Recognition of a RidA family protein by a nanobody

The site on this RidA family protein posed a problem of mixed chemistry. A short helix presented proline, tryptophan and phenylalanine rings beside an arginine, while nearby loops and a strand offered backbone groups, aliphatic side chains and a glutamate. A binder had to cover the nonpolar surface while finding partners for the polar groups it shielded from water.

The target sequence was: MNSQPRRNISTNTPWETRFGYSRVVVAGAMVFVAGTVAADHTGRIHAPGNAAAQARYIYEKIGRALEQAGASLRDVVRVRVYLTNIADIEAVGLVHHEFFADVRPVNTTLAVAALAAPECLLEIEVDAVLPPEAA

The starting nanobody sequence was: DVQLVESGGGLVQPGGSLRLSCAASGFLGDIDLLGWFRQAPGKEREFIGAIELSTGTTYYEVSEKGRFTISRDNSKNTLYLQMNSLRPEDTAVYYCAASSLLSLNLARYYWGQGTLVTVSS

A model of the two together, with the target as the first chain:
Amino acid sequence: MNSQPRRNISTNTPWETRFGYSRVVVAGAMVFVAGTVAADHTGRIHAPGNAAAQARYIYEKIGRALEQAGASLRDVVRVRVYLTNIADIEAVGLVHHEFFADVRPVNTTLAVAALAAPECLLEIEVDAVLPPEAA
Amino acid sequence: DVQLVESGGGLVQPGGSLRLSCAASGFLGDIDLLGWFRQAPGKEREFIGAIELSTGTTYYEVSEKGRFTISRDNSKNTLYLQMNSLRPEDTAVYYCAASSLLSLNLARYYWGQGTLVTVSS
Repeated sequence: MNSQPRRNISTNTPWETRFGYSRVVVAGAMVFVAGTVAADHTGRIHAPGNAAAQARYIYEKIGRALEQAGASLRDVVRVRVYLTNIADIEAVGLVHHEFFADVRPVNTTLAVAALAAPECLLEIEVDAVLPPEAA
Repeated sequence: DVQLVESGGGLVQPGGSLRLSCAASGFLGDIDLLGWFRQAPGKEREFIGAIELSTGTTYYEVSEKGRFTISRDNSKNTLYLQMNSLRPEDTAVYYCAASSLLSLNLARYYWGQGTLVTVSS
């Protein structure tokens, strides 16, 4: 390959350096946002017990991360949702509709045995594609 | 719970030095690192450096190399930040933090109240 047009976007934490990861990676037209939970800047989980409120918080966080890459939620093509309780699928699905009704990305939603903290009811990762007018 | 109390801030002239202290109390058994951050007016909080409790290894943000040194007194649970060759751009509220990593996407932070450092003539 002649070039590697890649951009790593960091939140400038010691953990990103220690373990070698990024918040967002832009590779060509592709934008990858790391798995995101509803944690604030102290690591406290937003709205314990409320999966829909956590989902909304997460999509707002993902939107801000995408803006750092020159993208937006309108550019999202794939959403992966990891629940701790499958019974939350309808409530979280309605939040997905609030953010993506006109965008309609592909979606995978499934339940996992656990996430990082018991208050985390879900984690979401997304892929986006930058518009072709970026020249 | 962890409690952190910073001290040692104040007014200092450009080119001067200042040593900040952070007294840590409470349960530290789940804490992976103690570190220093700062926040200048109108700016986002930025990482300065940290010490990993299990190894004593220090990590610094690249832009602060050579001027700032982090050390710890294990017997007193006290973290220090030695700042040398201070510039007006170093004016900020300095925060001590304790952090533990729950996953690559979730870190817990405990913050002190901060201590103001003003660098001006």

All structures and outcomes described here were computed rather than measured. Residues were numbered sequentially along each chain, not by an antibody scheme.

The first trial made the mutation S99P in the binder's CDR3, and with it the binder was predicted to bind worse. The serine had formed a hydrogen bond with target W15, whereas the variant could not be placed confidently on the target. Proline lacks the hydroxyl and restricts the backbone, either of which may have mattered.

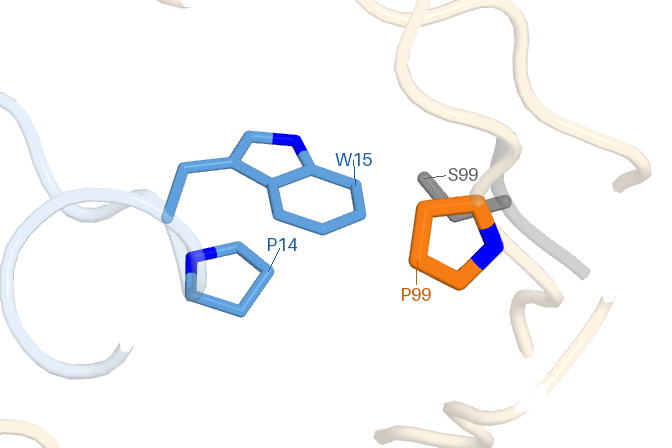
S99P is shown near target P14 and W15, with the old side chain in gray, the new one in orange and target residues in blue. Here and below, any dashes link polar atoms that lie close in one sampled model; the discussion ignores those that don't recur across predictions.

The second trial set Y109F, in CDR3, against the starting design, and the two were predicted to bind about the same. Without its hydroxyl, the ring rested against target P14 instead of T42. The hydrogen bond to target T42 survived, as it joined the two backbones and needed no side-chain atom. The mutation was not kept.

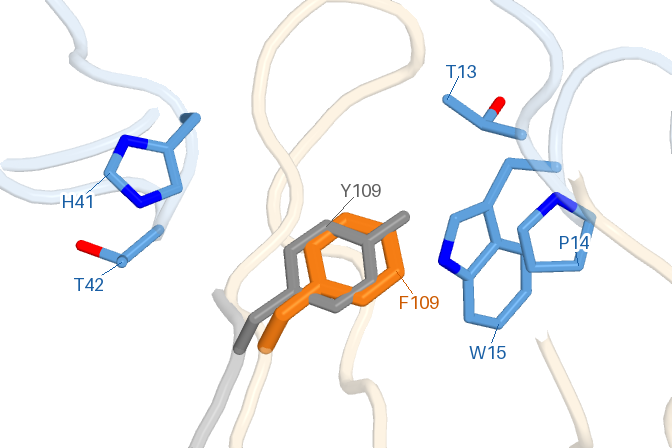
Y109F is shown with target T13, P14 and T42.

Carrying E52Y in CDR2, the binder of the third trial was expected to attach about as firmly as before. A salt bridge with target R18 gave way to packing against W15 and R18. Aromatic contact apparently made up for the lost charge pair, but without a gain the glutamate stayed.

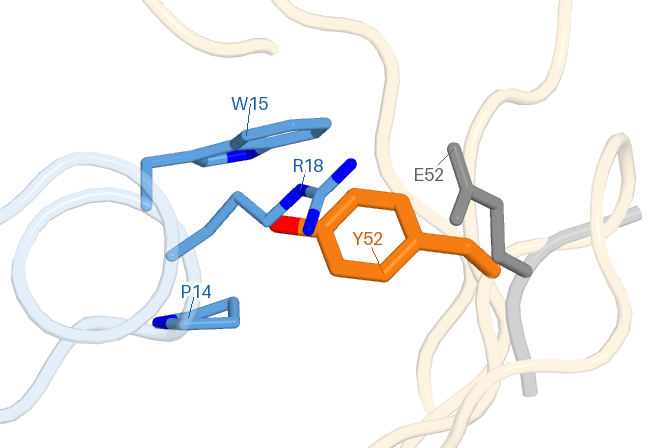
E52Y is shown beside target P14, W15 and R18.

Relative to the starting design, N105L and A107Y together made a poorer predicted binder in the fourth trial. In CDR3, N105 had hydrogen-bonded to target E123 and the backbone of G35, while A107 had lain against target W15. No reliable complex emerged. Lost polar contacts or crowding by the tyrosine could each have been responsible.

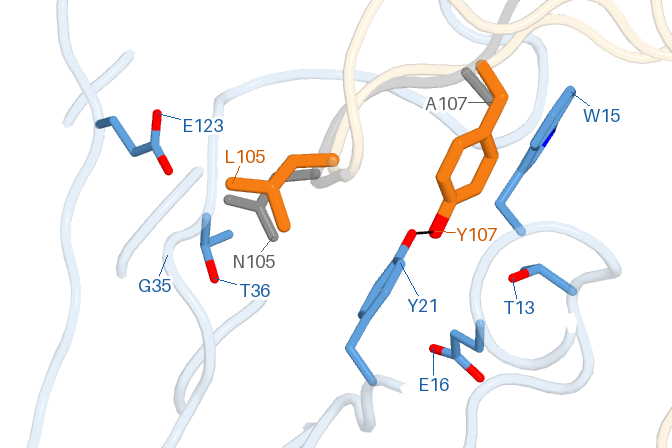
N105L and A107Y are shown with target W15, Y21, G35 and E123.

The fifth trial's mutation, S100M in CDR3, was classed as reducing predicted affinity. The serine had only grazed target W15, and the variant's position on the target was uncertain. So marginal a contact did not explain the loss.

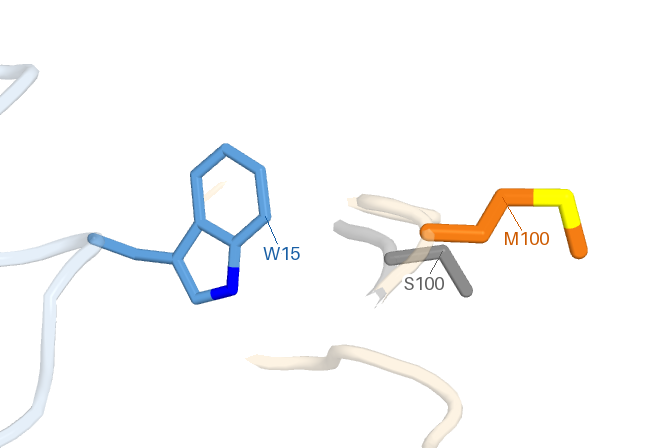
S100M is shown next to target W15.

When L101E was made in the sixth trial, modelled binding became worse. This CDR3 leucine had packed against the helical target residues W15 and F19, and no convincing arrangement was found with glutamate. A carboxylate beside those rings would probably have lost water without gaining a countercharge.

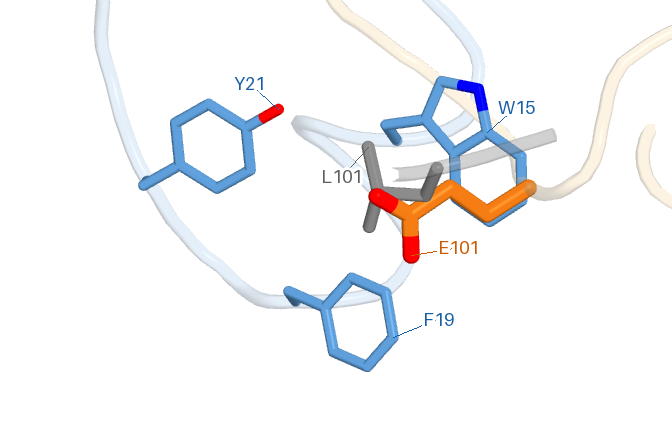
The L101E variant is laid onto the earlier design's pose, near target W15, F19 and Y21.

The seventh trial compared N105D with the starting design, and the variant was predicted to bind more weakly. Its placement was doubtful, so the former bonds to target G35 and E123 could not be followed. Aspartate has nearly the shape of asparagine, which suggested that the cost lay in removing a hydrogen-bond donor and bringing negative charge toward E123.

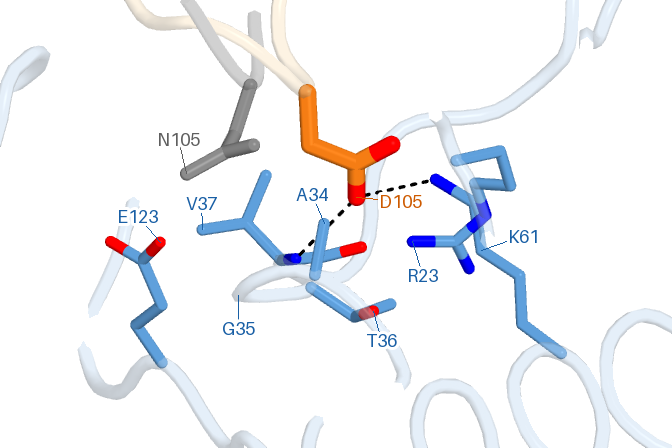
N105D is shown among target R23, G35, K61 and E123.

With both N105T and A107Y, the binder of the eighth trial was expected to attach less firmly. Again no dependable complex was obtained. Threonine may have been too short to reach target G35 and E123, or tyrosine too large for the alanine's place against target W15. A107Y was not tested alone, so its share remained unknown.

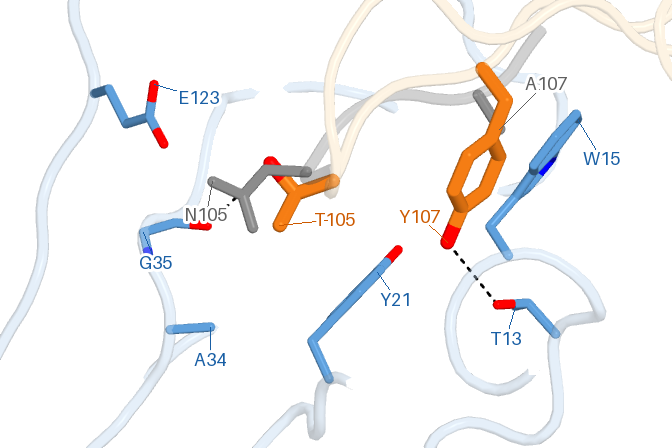
N105T and A107Y are shown with target W15, G35 and E123.

In the ninth trial, L104F in CDR3 made a better predicted binder than the starting design. Like leucine, phenylalanine packed against target F19 and Y21 and bonded to Y21 through its backbone, but a ring plausibly fitted these aromatic neighbours better. Elsewhere, binder F47 gained contact with target N12, and binder N105 gained packing against target E123 while losing its hydrogen bond to G35. This variant became the best design so far.

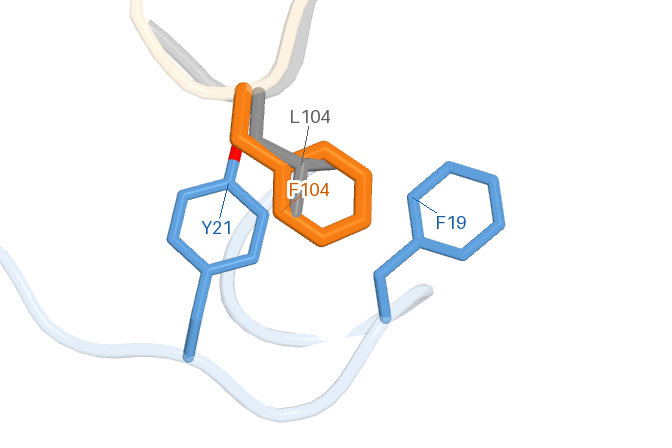
L104F is shown with target F19 and Y21.

The tenth trial added S99I to that design, and the mutation was classed as strongly reducing predicted affinity. Serine had both touched target W15 and hydrogen-bonded to it; the isoleucine variant had no trustworthy placement. Together with the proline result, this suggested that the position needed a small polar side chain.

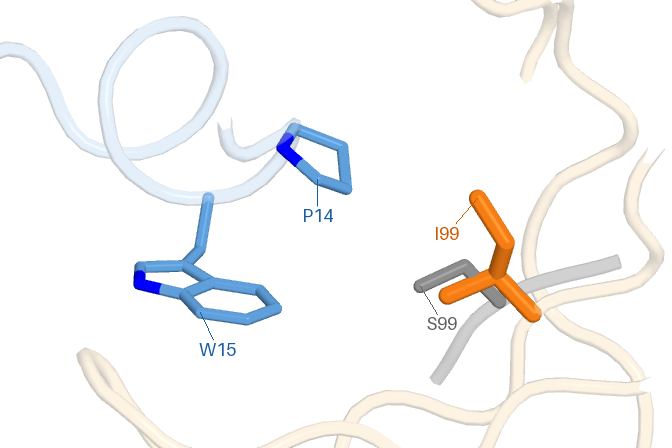
S99I is shown near target P14 and W15.

When Y59W in CDR2 and S103R in CDR3 were made in the eleventh trial, the binder was predicted to bind worse. W59 retained the tyrosine's packing against target T17 and R18, and added contact with P14 and a hydrogen bond to its backbone. Where serine had only brushed target A116, R103 packed against it, bonded to the G35 backbone and formed a salt bridge with E123.

Other contacts shifted, however. The backbone hydrogen bond to target Y21 passed from binder F104 to N105, which now packed against Y21 and left target G35, and binder F47 lost target N12. This rearrangement may have cost more than the new contacts returned. Neither mutation was carried forward from this trial.

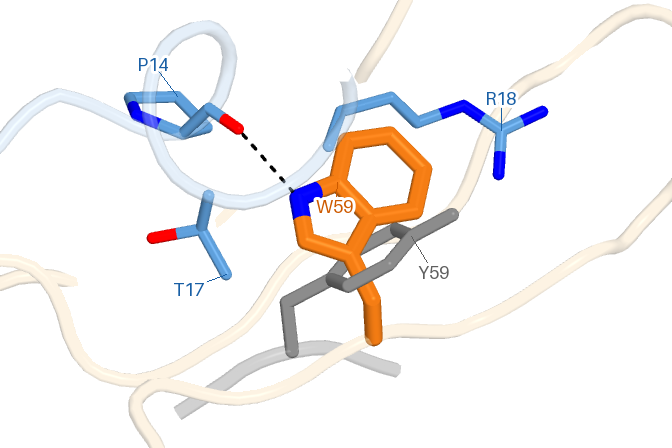
Y59W, one of the paired mutations, is shown with target P14, T17 and R18.

The twelfth trial set L33I in CDR1, together with Y109F, against the best design so far, and the variant was predicted to bind more tightly. I33 covered target P14 and W15, as leucine had. F109 kept the backbone bond to target T42 while its packing moved from T42 to T13 and P14. Y109F alone had been neutral in the starting design, so the gain may have come from the isoleucine's shape or from the combination; the contacts did not settle it. Both mutations were kept alongside L104F.

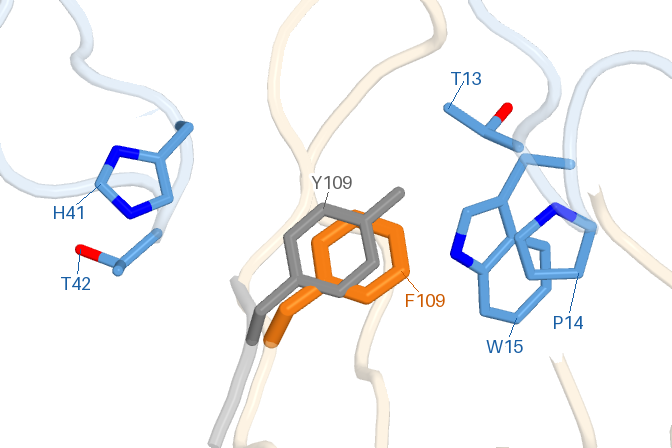
Y109F is shown among target T13, P14, W15 and T42.

Carrying D32V in CDR1, the binder of the thirteenth trial was expected to attach far less firmly. Valine touched target W15 just as aspartate had, but binder F47 lost contact with target T17, and binder R108 lost its hydrogen bond to the backbone of target G43. The branched, nonpolar side chain may have altered how the whole binder sat.

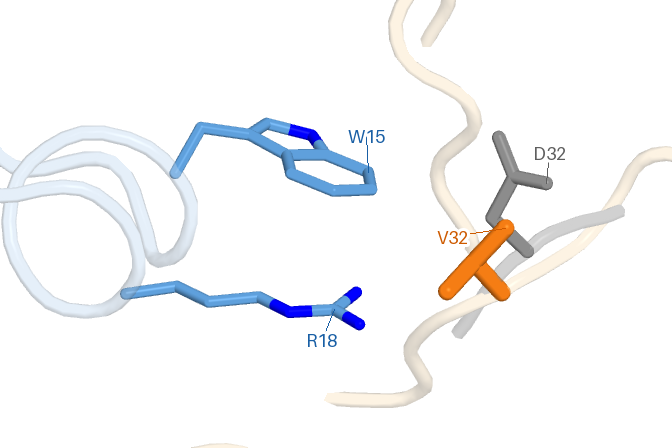
D32V is shown beside target W15 and R18.

Relative to the best design so far, Y59W alone made a better predicted binder in the fourteenth trial. Tyrosine by then lay against target P14, T17 and R18. Tryptophan preserved those contacts and added a hydrogen bond to the P14 backbone, presumably from its indole NH to the carbonyl. The mutation was kept. The result also pointed to S103R as the likely liability in the earlier pair, although the background had since changed.

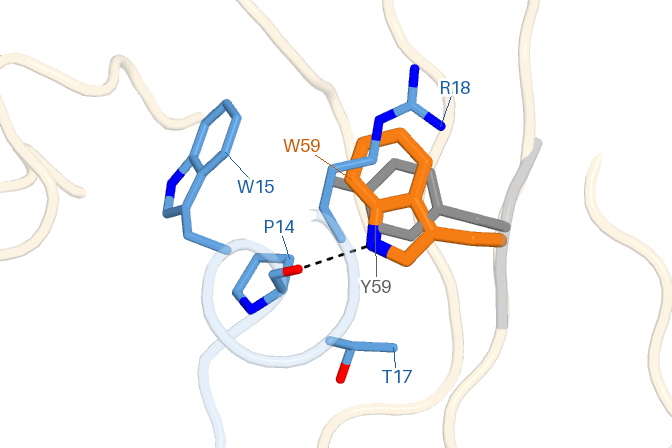
Y59W is shown with target P14, W15, T17 and R18.

The fifteenth trial's mutation, D32E, was classed as about neutral for predicted affinity and was not adopted. Glutamate packed against target W15, as aspartate and valine both had. That shared contact could not distinguish the three, which suggested that an acidic, or at least polar, side chain mattered more than its exact length.

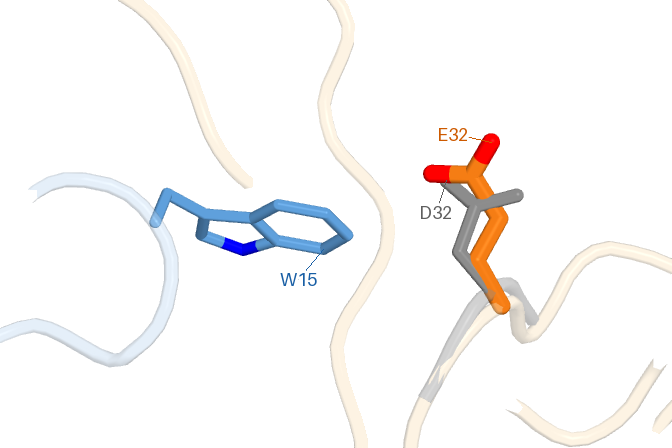
D32E is shown next to target W15.

When N105F was made in the sixteenth trial, computed binding became far worse. Asparagine had rested against target G35 and E123 and hydrogen-bonded to the latter, and the variant could not be positioned with confidence. A bulky ring offered the carboxylate no donor, in keeping with the view that this position favored a compact, neutral amide.

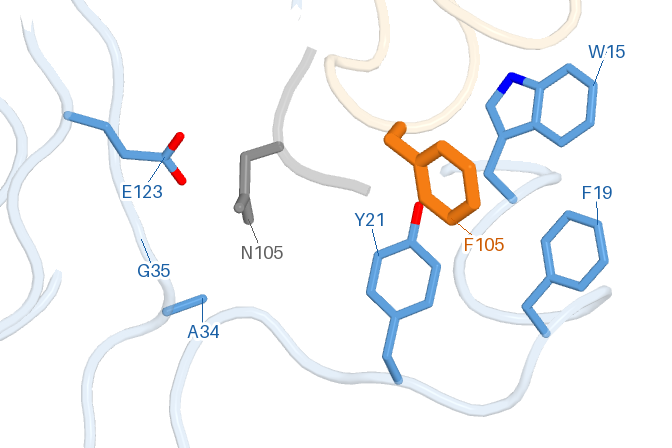
The N105F variant is laid onto the earlier design's pose, near target Y21, G35 and E123.

The seventeenth trial compared A50I, in CDR2, with the best design so far, and the variant was predicted to bind far more weakly. Alanine had made only glancing contact with target P14, and no credible complex was found with isoleucine. There may have been no room for a larger side chain, though the contacts alone did not establish this.

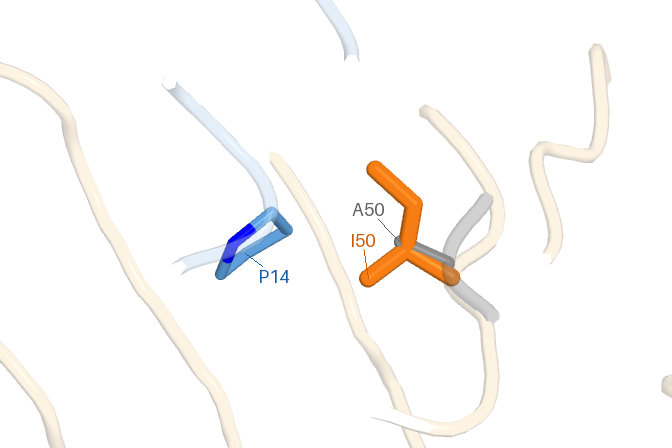
A50I is shown near target P14.

The best design overall carried L33I, Y59W, L104F and Y109F. It was predicted to bind far better than the starting nanobody, with moderate confidence in the modelled interface.

Its sequence was: DVQLVESGGGLVQPGGSLRLSCAASGFLGDIDILGWFRQAPGKEREFIGAIELSTGTTWYEVSEKGRFTISRDNSKNTLYLQMNSLRPEDTAVYYCAASSLLSFNLARFYWGQGTLVTVSS

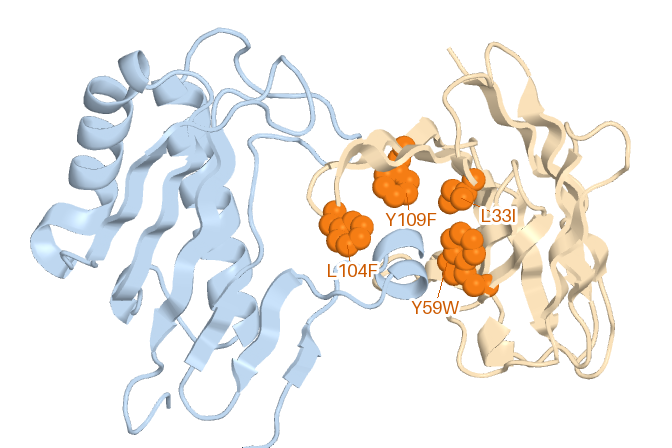
The whole final complex is shown with the target in pale blue, the binder in pale orange and the side chains that differ from the start as orange spheres.

Taken together, the predictions favored a binder that enclosed the target's helix in nonpolar side chains. Binder I33, F37, F47, W59 and F109 gathered around target P14, with W59 also bonding to its backbone. Binder L101 covered target W15 and F19, and phenylalanine at binder position 104 suited target F19 and Y21 better than leucine. Along the target's loops, binder L106 lay against V37, G43, I45 and A116, while binder R108 and F109 bonded to the backbone of G43 and T42, respectively; L106 and R108 were never varied.

Among the binder's polar positions, the predictions favored serine at 99 for target W15, asparagine at 105 for target E123, and an acidic residue at 32, while position 52 accepted either glutamate or tyrosine opposite target R18. They disfavored added bulk at binder positions 50 and 100, proline or isoleucine at 99, valine at 32, negative charge at 101 or 105, a large ring at 105 and, less certainly, arginine at 103. The favored changes kept each position's chemical character and refined its fit.